Side-chain substitutions in a minibinder against ribose 5-phosphate isomerase B

The target is bacterial ribose 5-phosphate isomerase B, with the sequence: MKVAIGADHAGYELKEEIKKLLKRKEIDFHDFGAHPPLDPEDDYPDFGVKVAEAVAEGAYERGILVCGAGVGMAMTANKVPGIRAAPCYETVTARLCRQHNNSNVLTLGARITDRGLAKKIVEEWLRTEFEGGRHKRRVDKIGQIEKNYGRLT

The starting minibinder has the sequence: SNAFLASIAGFSPEQRKAKAEILKKSLIRMLNRYAKRANPYNRKRFERVIELLKAGGGLDEAERILQQLMKSGSAEAVIAYAALQKIMALQ

Predicted starting complex, target first:
Amino acid sequence: MKVAIGADHAGYELKEEIKKLLKRKEIDFHDFGAHPPLDPEDDYPDFGVKVAEAVAEGAYERGILVCGAGVGMAMTANKVPGIRAAPCYETVTARLCRQHNNSNVLTLGARITDRGLAKKIVEEWLRTEFEGGRHKRRVDKIGQIEKNYGRLT
Amino acid sequence: SNAFLASIAGFSPEQRKAKAEILKKSLIRMLNRYAKRANPYNRKRFERVIELLKAGGGLDEAERILQQLMKSGSAEAVIAYAALQKIMALQ
Repeated sequence: MKVAIGADHAGYELKEEIKKLLKRKEIDFHDFGAHPPLDPEDDYPDFGVKVAEAVAEGAYERGILVCGAGVGMAMTANKVPGIRAAPCYETVTARLCRQHNNSNVLTLGARITDRGLAKKIVEEWLRTEFEGGRHKRRVDKIGQIEKNYGRLT
Repeated sequence: SNAFLASIAGFSPEQRKAKAEILKKSLIRMLNRYAKRANPYNRKRFERVIELLKAGGGLDEAERILQQLMKSGSAEAVIAYAALQKIMALQ
């Protein structure tokens, strides 16, 4: 498994903690930024789009994105075709979005989620597999919606 | 990837050509963003890949340039390379 990871200035510290977790689990990863010196005026979509493209193009299997609330990163990543980004604030949501939704990008809110819980969310999300079956049918419907509206632009 | 190859297995020559043009346009937009923020060395090479894609040929040269950038540590080149491989599979 190869992981693309990114954060804005608000998510930087949590991103560094997650990188330590990935190293301990011997998971290959690439850090798309932010990198020091941090810019307090940086924009989370600039990091979100790179991680989302890395996953969508197949260079990396999964992506992890961190900002203040996690919501903006999910919105950004979900604009990239083939991405299913899920903002997760509990371990149960991390498990279910993998099992049922085949999420390929996890987003986290560094200002609203305890670091200990955030690490547990990441661990659960990384070890959980997609269940397929009826869930594949539903995920394929999400893909069809994306195709239909992509044609309009 | 095996998923991409499966997705195009039944394509006609016309469908392959149409898909390749869509992917080329997407890759050019991606490369323009990468070039804009790159150091001068990497920018020149991303711009060369853009030129080759626009000219409608030179995919082998574009691949070599991206491989060189990957070897020098460009993560953006890894993404662009993966995108280029999809285009080459449609040829």

All structures and effects on binding described here are computed estimates that have not been tested by experiment.

For this binder, I79R is predicted to hinder binding. In the parent sequence, I79 of helix 5 rests against target residues F32, E53 and A54, whereas the mutant cannot be placed reliably on the target. A long, charged arginine probably suits this largely nonpolar contact poorly.

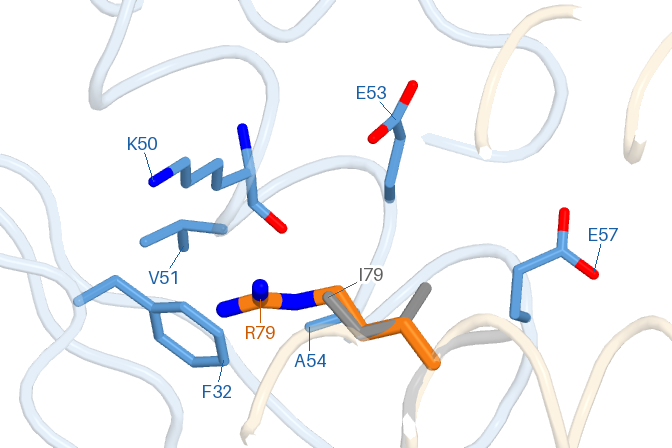
I79R overlaid on the parent pose near target F32, E53 and A54, with the old side chain gray, the new one orange and target residues blue. In every panel, a dashed line is a polar contact in that particular model; the text counts only contacts that most of the models share.

If we introduce I79V instead, we expect steady binding, and the parent sequence is retained. Valine keeps the contacts with target F32 and A54 and exchanges E53 for E57. Elsewhere, binder Y34 loses its hydrogen bond to target E53, and binder E76 its salt bridge to target K50. A smaller hydrophobic residue thus appears tolerable, without offering an advantage.

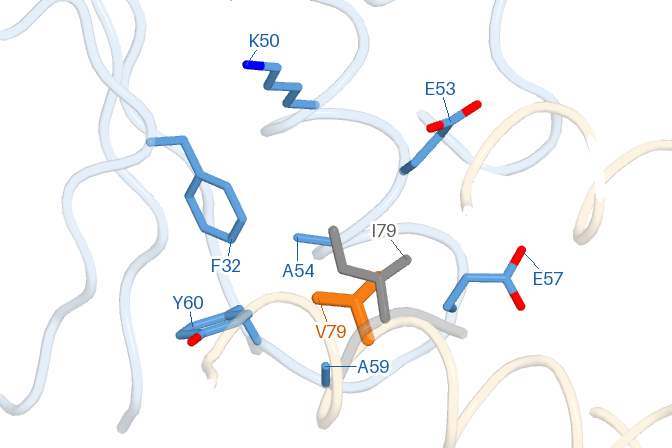
I79V among target residues including F32, E53, A54 and E57.

With K86L, the predicted affinity for the target falls. Binder K86, in helix 5, donates a hydrogen bond to the backbone of target A56 and lies along target E57, with which it forms a salt bridge. Leucine can make neither polar interaction, which may explain why the mutant has no well-defined binding mode.

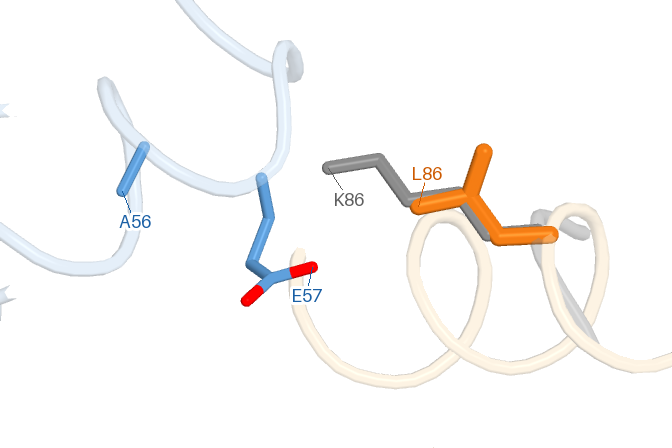
K86L overlaid on the parent pose, with target A56 and E57.

Relative to the parent sequence, modeled binding deteriorates with A83V. The methyl group of binder A83, also in helix 5, sits against target E57, and with valine the arrangement of the complex becomes uncertain. The branched side chain may be too bulky for so close an approach.

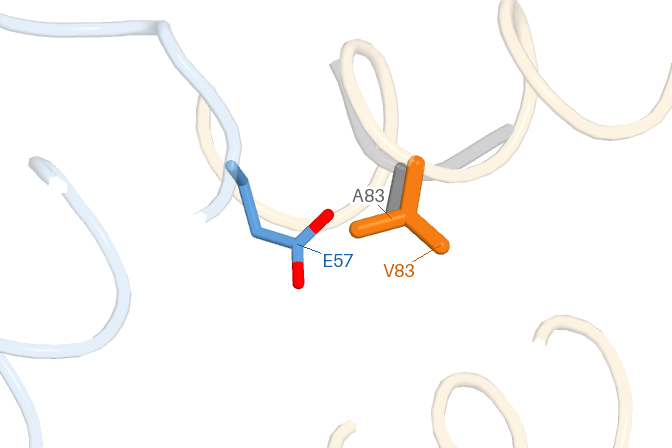
A83V overlaid on the parent pose beside target E57.

The mutation A83M is likewise predicted to hinder binding. Methionine is flexible and unbranched, yet putting it where alanine meets target E57 again leaves no dependable model of the complex. This suggests that size matters here, beyond branching alone.

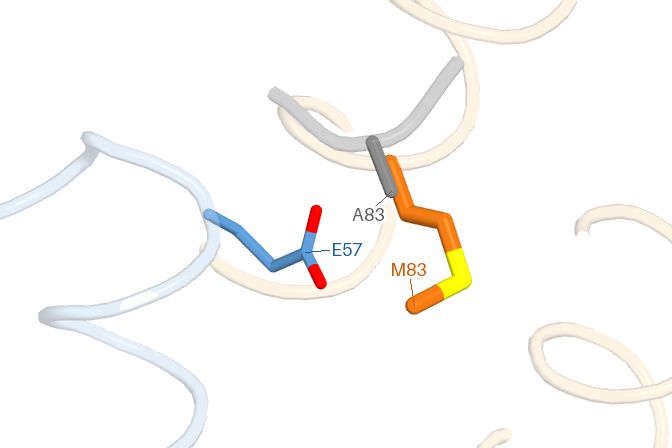
A83M beside target E57.

If we introduce K19L, the expected result is looser binding. Binder K19 lies in helix 2 and has no persistent contact with the target, but the mutant's position on the target is nonetheless unresolved. The contacts do not explain this result.

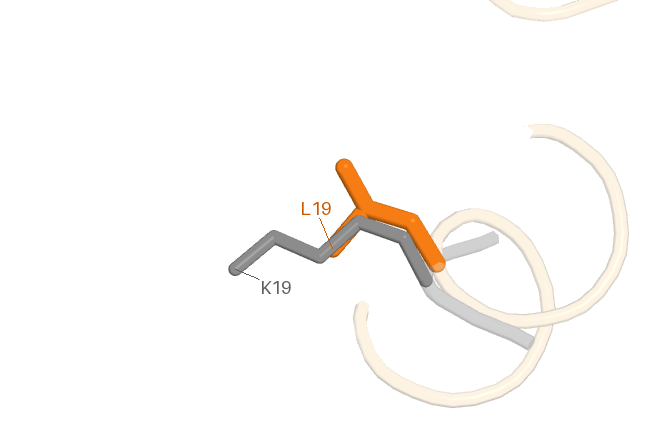
K19L, with no target residue near enough to be shown.

With K86Y, the computed affinity falls. The lysine's links to target A56 and E57 give way to an uncertain placement of the binder. Tyrosine can donate a hydrogen bond, but like leucine it is uncharged, so both mutants point to a role for the flexible, positively charged side chain opposite the target glutamate.

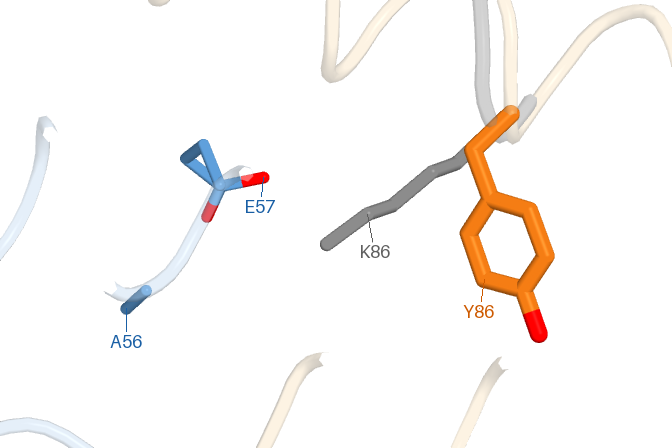
K86Y overlaid on the parent pose, with target A56 and E57.

Compared with the parent sequence, predicted binding deteriorates with E76T. Binder E76, in helix 5, forms a salt bridge with target K50, while the mutant settles into no clear orientation. Threonine is shorter, neutral and less favorable in a helix, any of which could contribute.

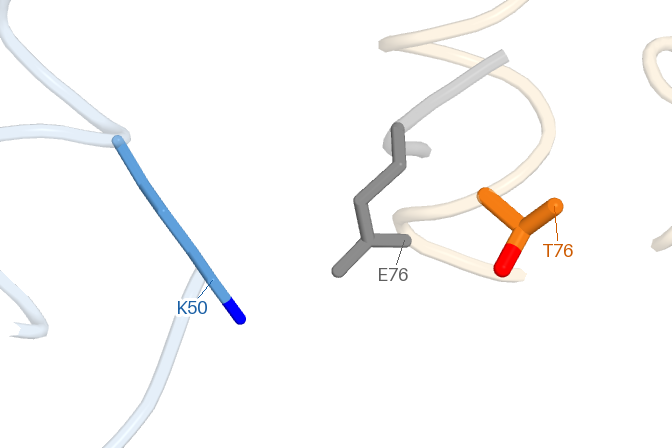
E76T overlaid on the parent pose near target K50.

For this binder, A83T hinders modeled binding. The mutant yields no trustworthy geometry to set against the alanine's contact with target E57. Threonine resembles valine in shape, and its hydroxyl group apparently does not compensate for the added bulk.

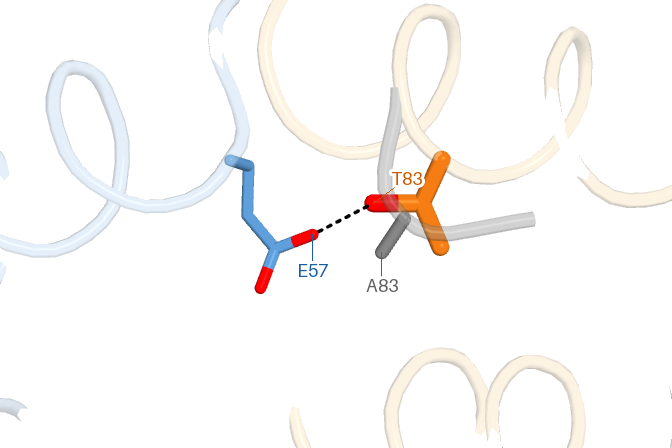
A83T beside target E57.

On introducing A82S, we expect looser binding. Binder A82 is another helix 5 alanine that lies against target E57, and with serine the docking is in doubt. A polar hydroxyl may be costly to bury here, and serine also supports a helix less well than alanine.

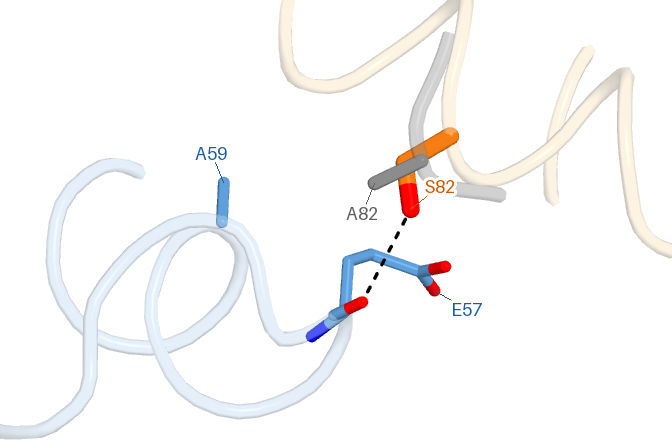
A82S with target E57 and A59.

With A82G, the predicted affinity also falls. Glycine removes the methyl group that meets target E57 and makes the backbone more flexible, and the complex is again poorly defined. Taken with the serine mutant, this suggests that position 82 benefits from a small, nonpolar, helix-forming residue.

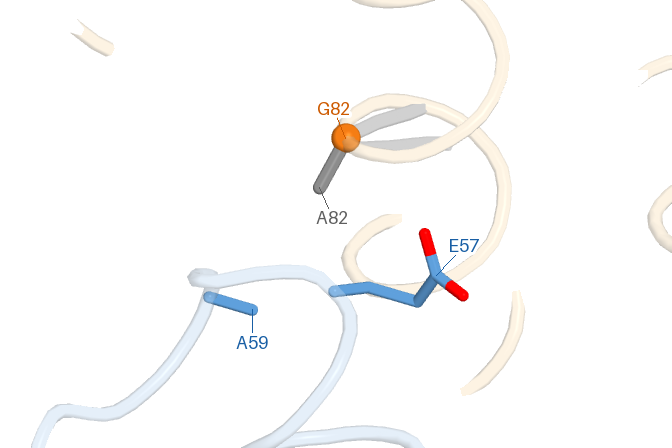
A82G overlaid on the parent pose, with target E57 and A59.

Relative to the parent sequence, modeled binding is essentially unchanged by A20M. Neither alanine nor methionine at this helix 2 position makes lasting contact with the target, which is consistent with a neutral effect. The starting design remains the parent sequence.

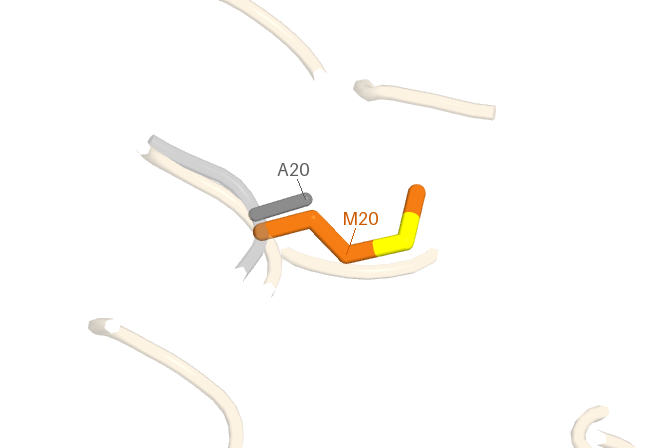
A20M, with no target residue close enough to appear.

For this binder, R29Y is predicted to help binding greatly, and the mutant becomes the parent sequence. Neither the arginine nor the tyrosine, in helix 2, engages the target consistently, so direct contacts do not account for the gain. Binder R33, one helical turn away, does acquire a contact with target V49. The mutation may act indirectly, perhaps by changing how that neighbor is positioned.

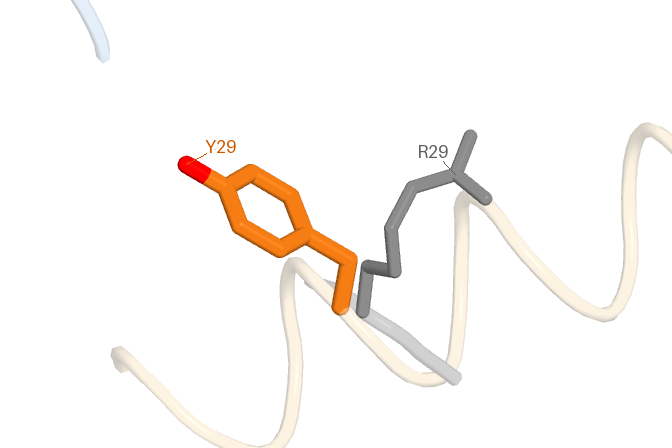
R29Y, with no target residue within drawing distance.

If we add S26R, the prediction is tighter binding, and this mutation is carried forward alongside R29Y. The serine, in helix 2, has no regular partner on the target, whereas the longer arginine just grazes target P81. Its reach may extend the edge of the interface, although so light a contact is at most a partial explanation.

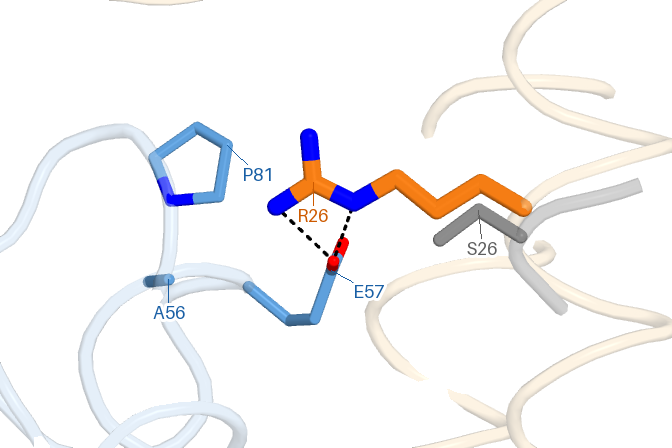
S26R with target A56, E57 and P81.

With A83S, the computed affinity stays about where it was, so the parent sequence keeps its alanine. Serine preserves the contact with target E57 and adds a hydrogen bond to it, while binder M30 picks up a contact with target E53. Although tested in a different parent from valine, methionine and threonine, serine fits the inference that position 83 needs a small residue. The new hydrogen bond may merely repay the cost of removing water from the hydroxyl.

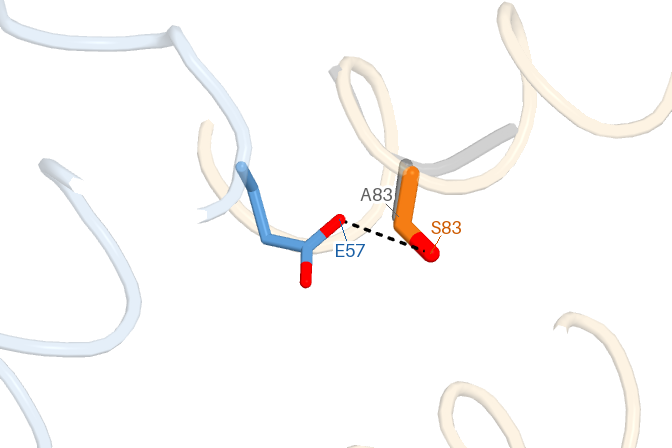
A83S beside target E57.

Relative to the parent sequence, predicted binding improves with R37E, and the mutation is kept. In the parent, R37 of helix 2 forms a salt bridge with target D46, and the glutamate pairs with target K50 instead. Binder E76 also engages that lysine, so the benefit plausibly comes from holding it from both helices. Binder M30 gains contact with target E53 here too, but the same change accompanies the neutral A83S and is unlikely to suffice alone.

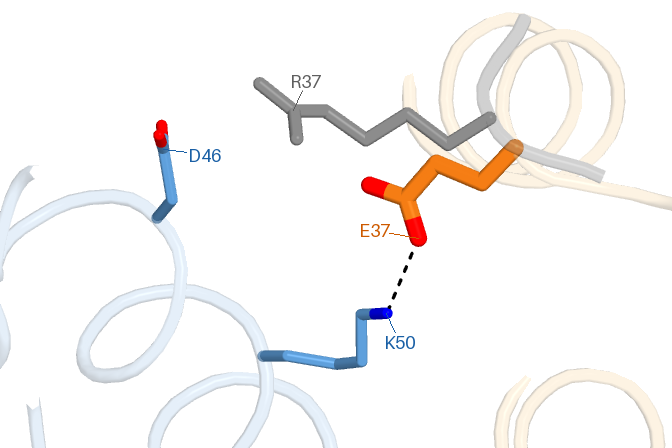
R37E with target D46 and K50.

The best design overall is S26R/R29Y/R37E, which is predicted to bind far better than the starting design and has a confidently modeled interface. Its sequence is: SNAFLASIAGFSPEQRKAKAEILKKRLIYMLNRYAKEANPYNRKRFERVIELLKAGGGLDEAERILQQLMKSGSAEAVIAYAALQKIMALQ

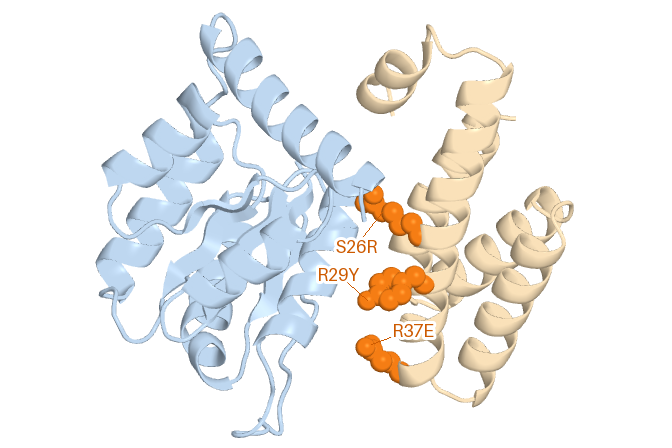
The whole S26R/R29Y/R37E complex, with the target pale blue, the binder pale orange and the mutated side chains as orange spheres.

The predictions favor a binder that sets helices 2 and 5 against the target's helical surface from V49 to E57. On helix 5, they favor a hydrophobic residue at position 79, isoleucine or valine, against target F32 and A54. Close to target E57, they favor alanine at 82, alanine or serine at 83, and lysine at 86, which also reaches the backbone of target A56. Glutamates at binder positions 37 and 76 complement target K50.

Binder M30, R33 and Y34 gather around target E53, and binder A75 covers target H30 and F32, although no mutant tests these positions. Tyrosine at binder position 29 and arginine at 26 are preferred despite little or no direct contact. The predictions argue against arginine at 79, larger residues at 83, serine or glycine at 82, and the uncharged replacements tried at 76 and 86. They also disfavor leucine at 19, so a position outside the interface cannot be assumed free to vary.